# Mutating a minibinder against a cyclophilin-like protein

The target is a cyclophilin-like domain-containing protein from Micrococcales.

Target sequence: MTTNSSEATRIVLEIEGVEVTAHLDGSATSASLLAWLPLTLPFRDMGGQEKLADLGDALSLDGAPSRSDARSRTIGYYSPARSLVLYYEYVGAFAGIVPLGSFDDVEPVRDLADGTHVTLRLATHSTSAFAKGPHHDNS

Starting binder sequence: GKKALDEAVKRLRAKIRNKEKITEEDLKEALKELEKAYEEEGDIDESQYELYKLYMYNMALFQ

This is the structural model for those sequences.
Amino acid sequence: MTTNSSEATRIVLEIEGVEVTAHLDGSATSASLLAWLPLTLPFRDMGGQEKLADLGDALSLDGAPSRSDARSRTIGYYSPARSLVLYYEYVGAFAGIVPLGSFDDVEPVRDLADGTHVTLRLATHSTSAFAKGPHHDNS
Amino acid sequence: GKKALDEAVKRLRAKIRNKEKITEEDLKEALKELEKAYEEEGDIDESQYELYKLYMYNMALFQ
């Protein structure tokens, strides 16, 4: 990669053998998280609306909004607590929320028991059905 | 317990969504539920206690 692209990156949330497809946006904050993957973190419920895990270190806030809302199925970063957040209900505009992306299936997240480890990792390319070797786009 | 604590958090968030002020009394009531969940019932651990507290104060400051 030659630039800090805005393109979304496909990732997987792995929860006790279940894979949930997800995406991180092209923000600098998301790029700093992406550089740490794979990560395995224990999540716990906060507020009956979100599951969060401590990251231990801060993500980049370069270009990040000072506040944002979060819709259900949003992956976020809550900067005051340095937490990675999986929202399973709507949370109105709130200072410190930085949206990072989304995940496709709310049920495995809503059903997380406190202390359950979730692994975030890059999605693996399928090697069986879709050939990737040729310069298909020349982009 | 945690259920009542989470309801208190949701109520504060609803005020922010509706552009209503979070009063000192609102904050005191939420903090009371936090202390009950932590001290009386043991439903949350110390790190959760600190996180809920951070959330409650941040909501009051940024209304």

All structures and mutation effects here come from computation and interface scoring, not from experiment.

## D6E+K10R

Predicted affinity falls sharply with D6E+K10R, so the starting design remains the parent. In its first helix, D6 rests on target G47 and hydrogen-bonds to that residue's backbone, while K10 lies against target G48 and Q49. The variant has no reliable bound structure to compare. Both mutations keep their charge, which suggests that side-chain reach or shape matters here, but neither can be blamed individually.

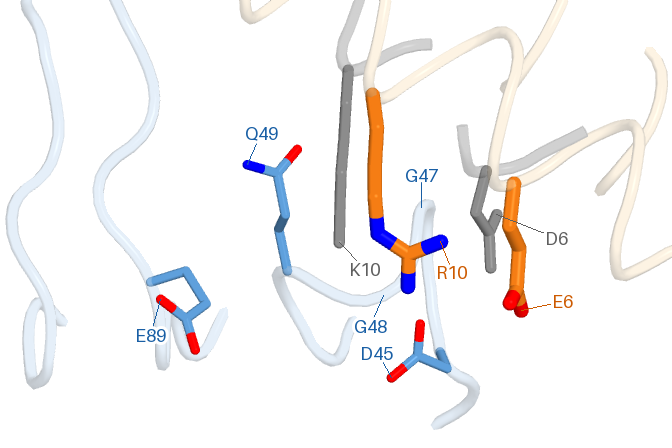
D6E+K10R near target D45, G47, G48 and Q49, with old side chains in gray, new ones in orange and target residues in blue. These views use one predicted model apiece and draw its polar contacts as dashes; the text counts only contacts that most of the models share.

## K10E+L54F

K10E+L54F is predicted to be very harmful and is dropped. The first mutation reverses a charge beside target G48 and Q49. The second puts an aromatic ring in the binder's third helix, where leucine meets target P80 and A81. The model cannot dock this variant with confidence, so altered charge and crowding are only possible explanations.

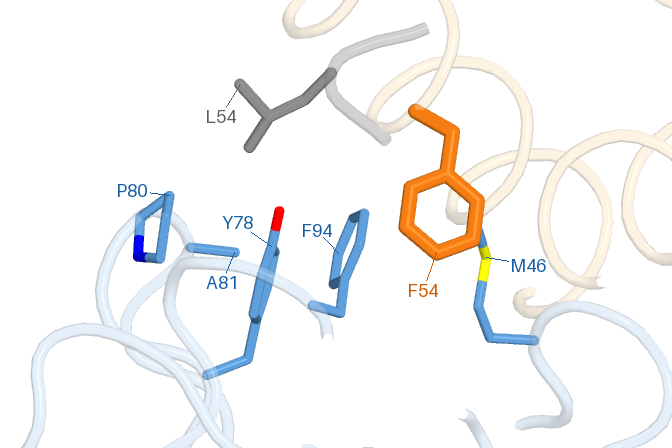
L54F laid onto the parent's pose, with target M46, Y78, P80, A81 and F94.

## M59F

With M59F alone, the modelled interaction gets much weaker, and the parent stays. Binder M59, in the third helix, leans on target F94. Pairing two aromatic rings can be favorable, yet no convincing complex emerges. A flexible methionine may fit a space that a rigid ring cannot.

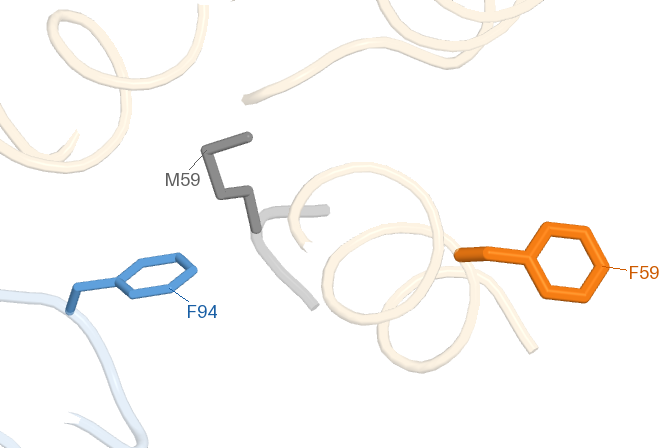
M59F overlaid on the parent's pose beside target F94.

## L51Y+L54I

Predicted affinity rises with L51Y+L54I, and this variant becomes the parent. In the binder's third helix, L51 contacts target M46 and L52. Tyrosine keeps those partners, extends to target E50, Y78, A81, S83 and V85, and hydrogen-bonds to E50. Its ring and hydroxyl seem well suited to this mix of nonpolar and polar groups. Binder I54 touches target P80 and A81, just as leucine does.

Elsewhere, binder Q48 gains a hydrogen bond to the backbone of target D45, while binder Y55 loses its contacts with target E50. The broader footprint points to Y51 as the source of the gain, although the two mutations are not tested separately.

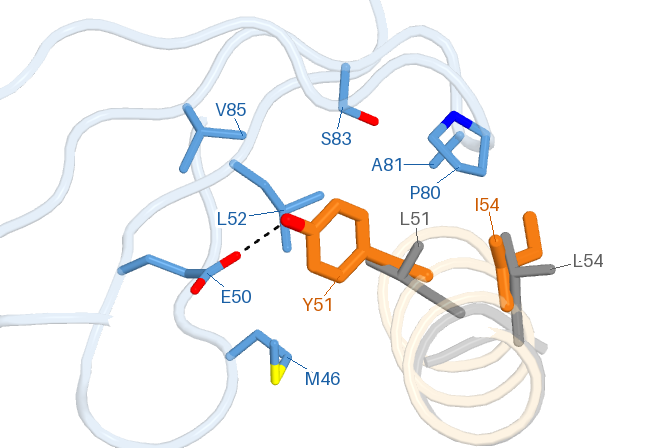
L51Y+L54I among target M46, E50, L52, P80, A81, S83 and V85.

## I54L+M59L

I54L+M59L is superior by the score and is carried forward. Binder position 54 returns to leucine, now touching target A81 but not P80. L59 keeps methionine's contact with target F94, offering a nonpolar surface with less bulk than the earlier phenylalanine.

Binder Y51 also adjusts, moving its hydrogen bond from target E50 to S83 and losing contact with target Y78. Either mutation could lie behind the gain, and the contacts give no clear explanation.

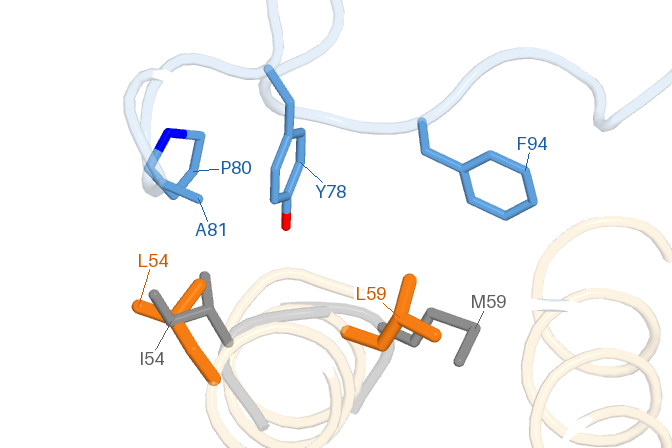
I54L+M59L with target Y78, P80, A81 and F94.

## D45Y+N58L

Predicted affinity decreases steeply with D45Y+N58L, and neither mutation is kept. The binder's own D45 sits in a loop and forms a salt bridge with target R44, while binder N58, in the third helix, touches target P80. The variant's placement is too uncertain to assign contacts. Neutral tyrosine cannot maintain a salt bridge, a plausible cost, but losing the polar amide at 58 may also matter.

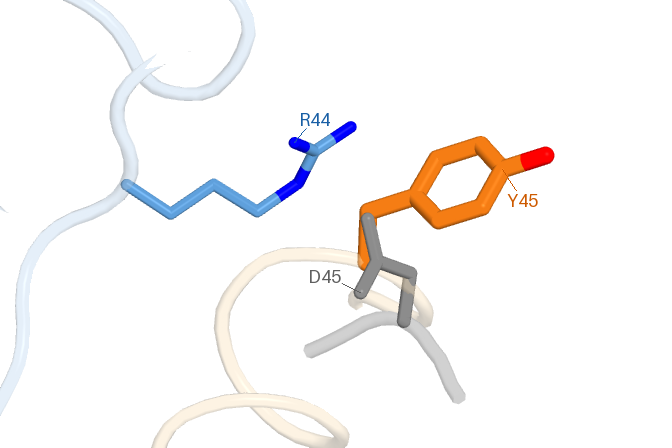
Binder D45Y laid onto the parent's pose next to target R44.

## K10L+Y51Q

K10L+Y51Q is far inferior by the score and is discarded. Binder L10 still lies against target Q49, as lysine does. Binder Q51, however, retains only target L52, giving up M46, A81 and the hydrogen-bonded S83. Glutamine can form hydrogen bonds but lacks tyrosine's broad ring, so lost packing is a likely cause, possibly alongside the lost charge at 10.

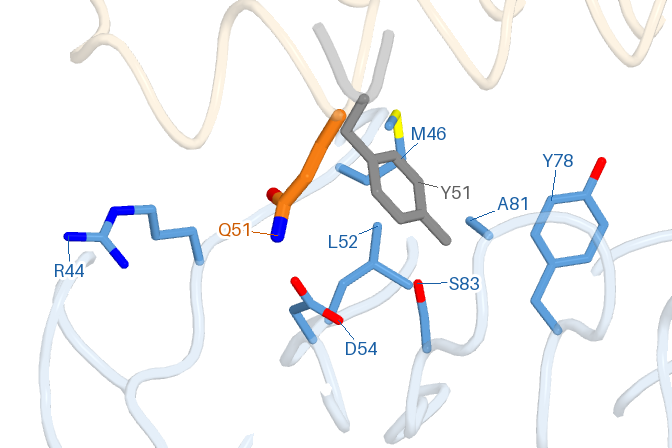
Y51Q with nearby target residues, including M46, L52, A81 and S83.

## S47E

The single mutation S47E is predicted to be strongly harmful, leaving the parent unchanged. Binder S47, in the third helix, only grazes target R44. Glutamate might be expected to attract that arginine, but the model finds no dependable binding arrangement. The contacts do not explain the loss.

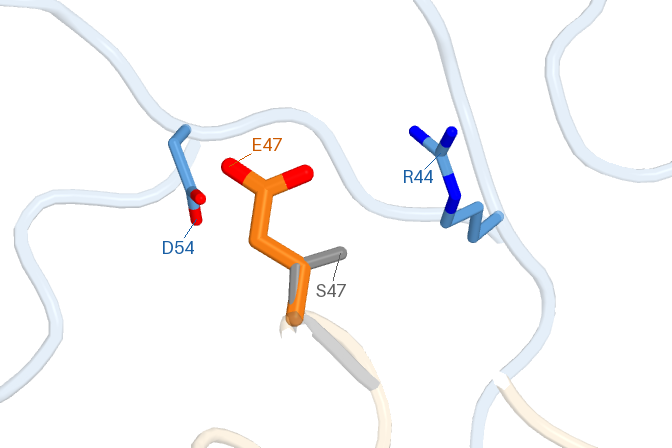
S47E superimposed on the parent's pose, with target R44 and D54.

## K2Y+Y55F

The modelled interaction gets far weaker with K2Y+Y55F, which is set aside. Binder K2, in the first helix, forms a salt bridge with target D45, and binder Y55, in the third, sits against target M46 and Y78. The mutations remove the charge from one and the hydroxyl from the other. With no trustworthy complex for the variant, either loss could be responsible.

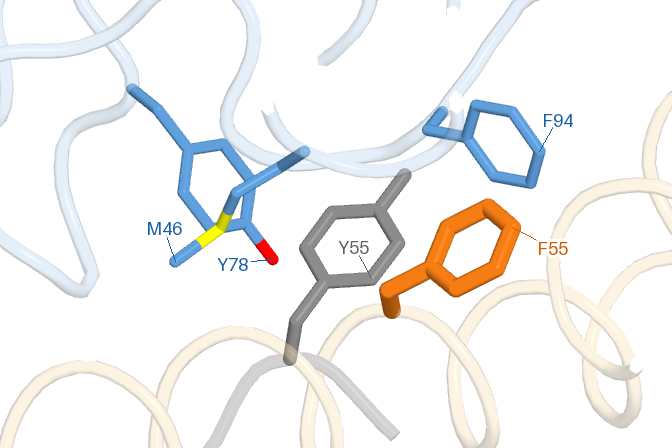
Y55F near target M46, Y78 and F94.

## L54V+Y55I

Predicted affinity falls a long way with L54V+Y55I, so the parent is retained. Binder L54 and Y55 cover target A81, M46 and Y78, whereas their replacements cannot be placed reliably. Valine and isoleucine are smaller than the residues they replace and branch close to the backbone. They may cover this surface poorly or sit less comfortably in the helix.

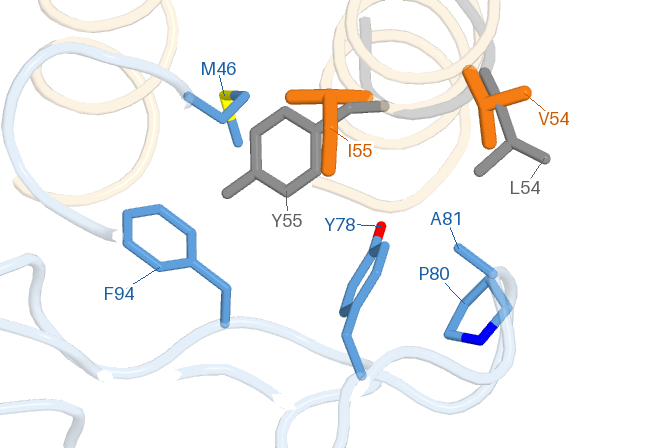
L54V+Y55I laid onto the parent's pose, with target M46, Y78, P80, A81 and F94.

## N58W

N58W is much inferior by the score and is not kept. Binder N58 lies against target P80, and with tryptophan in its place the binding mode becomes uncertain. The large double ring may not fit. The earlier variant containing N58L is also compatible with a preference for a small polar residue, though it carries a second mutation.

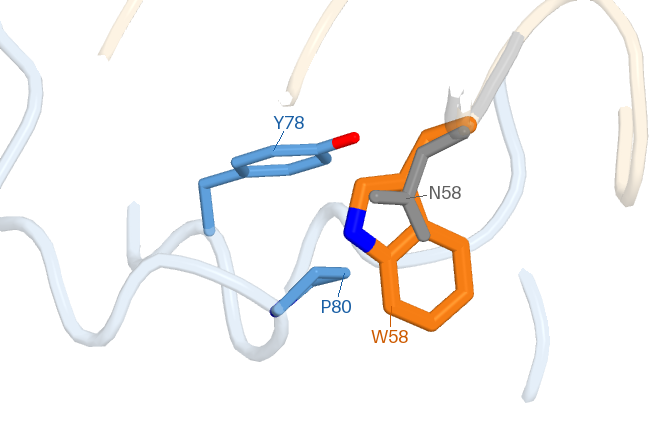
N58W overlaid on the parent's pose beside target Y78 and P80.

## K10R

Predicted affinity increases with K10R alone, making this variant the new parent. Arginine preserves lysine's contact with target Q49 and adds a hydrogen bond to the backbone of target G47. Its long side chain ends in several hydrogen-bond donors, which plausibly suit the backbone of this glycine-containing loop. Binder K2 and Y52 also gain hydrogen bonds to the backbone of target D45, while binder D6 and Y52 lose theirs to target G48 and G47, respectively.

The contrast with D6E+K10R casts suspicion on D6E, although the parent has changed in between. A double mutant can hide a useful substitution.

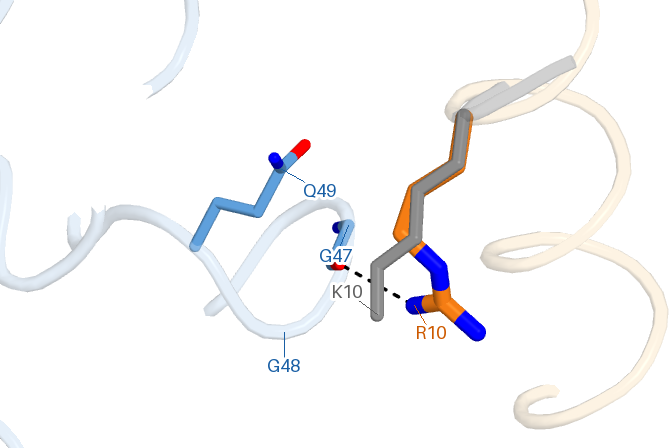
K10R alongside target G47, G48 and Q49.

## I16T+L54V

I16T+L54V is predicted to be very harmful and is rejected. In the binder's first helix, T16 still meets target F94, but offers the ring less nonpolar surface than isoleucine. Binder V54 touches target P80 as well as A81, while binder Y51 loses its hydrogen bond to target S83. That lost bond, poorer packing on F94 or valine's low helix propensity could contribute, but the contacts alone hardly explain so large a drop.

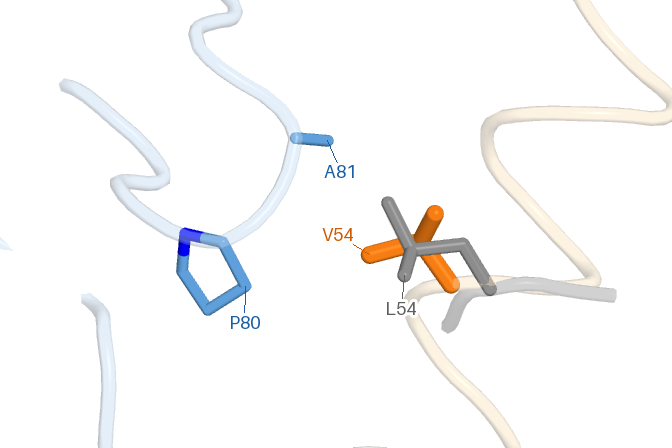
L54V against target P80 and A81.

## R10F+R17Q

With R10F+R17Q, predicted affinity decreases greatly, and the parent stands. Binder F10 has no consistent partner, losing arginine's hydrogen bond to target G47 and its contact with Q49. Farther along the first helix, position 17 only brushes target Y90, V91 and G92, whether it is arginine or glutamine. This makes R10F the likelier cause, although each mutation removes a positive charge.

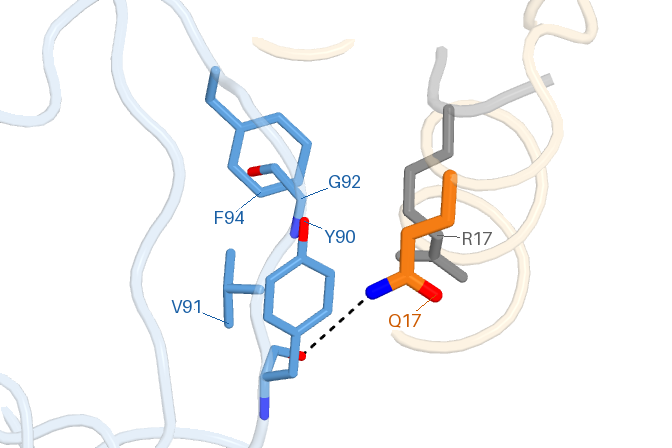
R17Q near target Y90, V91, G92 and F94.

## Q48K+Y55V

The modelled interaction gets much weaker with Q48K+Y55V, so it is not carried forward. In the binder's third helix, K48 keeps glutamine's contact with target R44, trades a hydrogen bond to target D114 for a salt bridge, and hydrogen-bonds to the backbone of target D45. Binder V55 still reaches target M46 and Y78.

However, binder K2 and Y52 lose their hydrogen bonds to that same backbone, and valine offers far less surface than tyrosine. These costs may outweigh the new salt bridge, since touching the same partners need not mean covering them equally well.

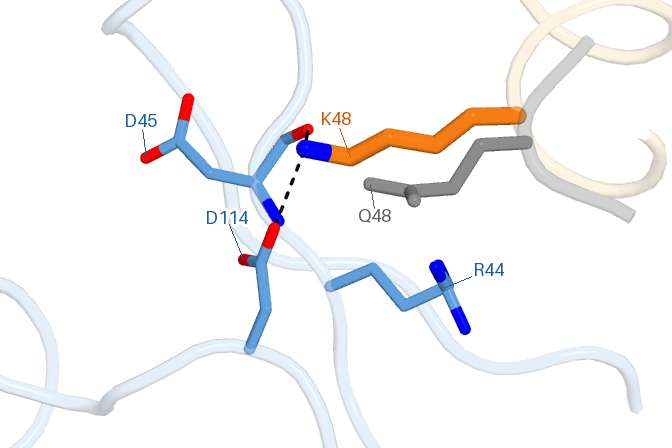
Q48K with target R44, D45 and D114.

## D6R

D6R is far inferior by the score and is dropped. Binder D6 sits near the similarly charged target D45, so a charge reversal looks attractive, yet the variant yields no credible complex. Aspartate also fits against target G47 and hydrogen-bonds to its backbone. Together with D6E+K10R, this suggests that a short side chain's fit matters more here than relieving repulsion.

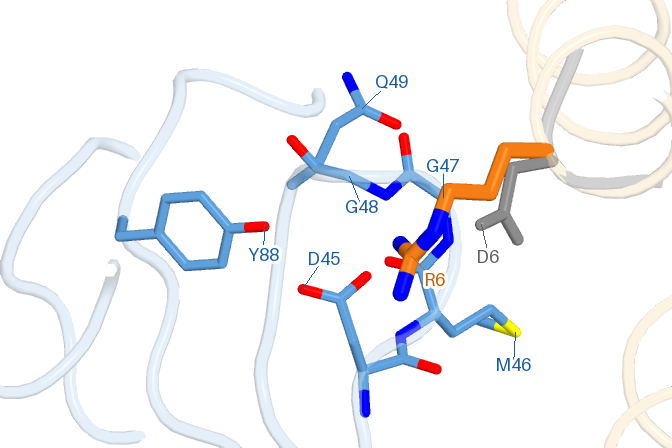
D6R laid onto the parent's pose, with target D45, M46, G47, G48, Q49 and Y88.

## D45M+Y51I

Predicted affinity falls heavily with D45M+Y51I, and the parent is kept. Binder M45 loses aspartate's salt bridge and scarcely reaches target R44. Binder I51 retains target L52 and A81 but loses M46 and the hydrogen bond to S83. Both losses are plausible causes and echo earlier variants at these positions.

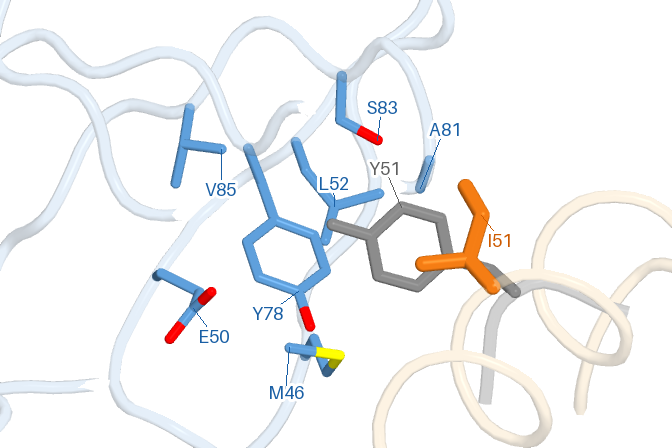
Y51I among target M46, E50, L52, Y78, A81, S83 and V85.

## What this target wants from a binder

The best design is the starting binder with K10R+L51Y+M59L. Its predicted affinity is far higher than that of the start, and its interface is modelled with confidence.

Final binder sequence: GKKALDEAVRRLRAKIRNKEKITEEDLKEALKELEKAYEEEGDIDESQYEYYKLYMYNLALFQ

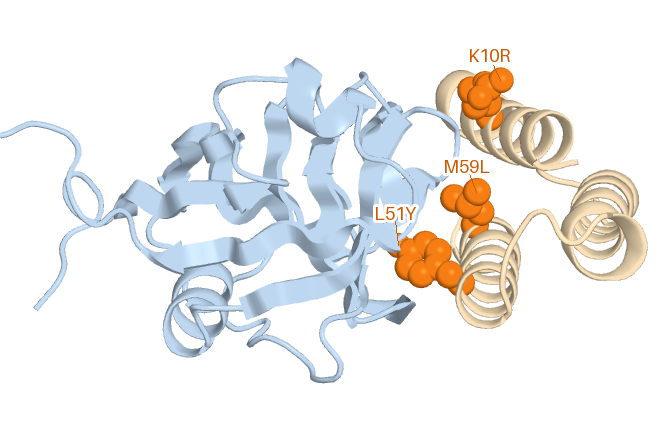
The final complex, with the target in pale blue, the binder in pale orange and side chains that differ from the start as orange spheres.

In the binder's third helix, the predictions favor tyrosines at 51 and 55. Y51 spans target M46, L52 and A81 and hydrogen-bonds to S83, while Y55 covers target M46 and Y78. Binder Y52, never mutated, also meets M46. Medium-sized nonpolar residues complete the packing, with binder L54 on target A81 and binder I16 and L59 on target F94.

In the first helix, the predictions favor a short aspartate at 6 and an arginine at 10, both hydrogen-bonded to the backbone of target G47. The best design also retains salt bridges from binder K2, R13 and D45 to target D45, E50 and R44, respectively.

The clearest changes to avoid are those predicted to be harmful on their own: D6R, S47E and the bulky aromatic substitutions N58W and M59F. Double mutants argue, less certainly, against shrinking binder Y51 or Y55, placing valine at 54, or removing the charges at binder positions 2, 10 and 45.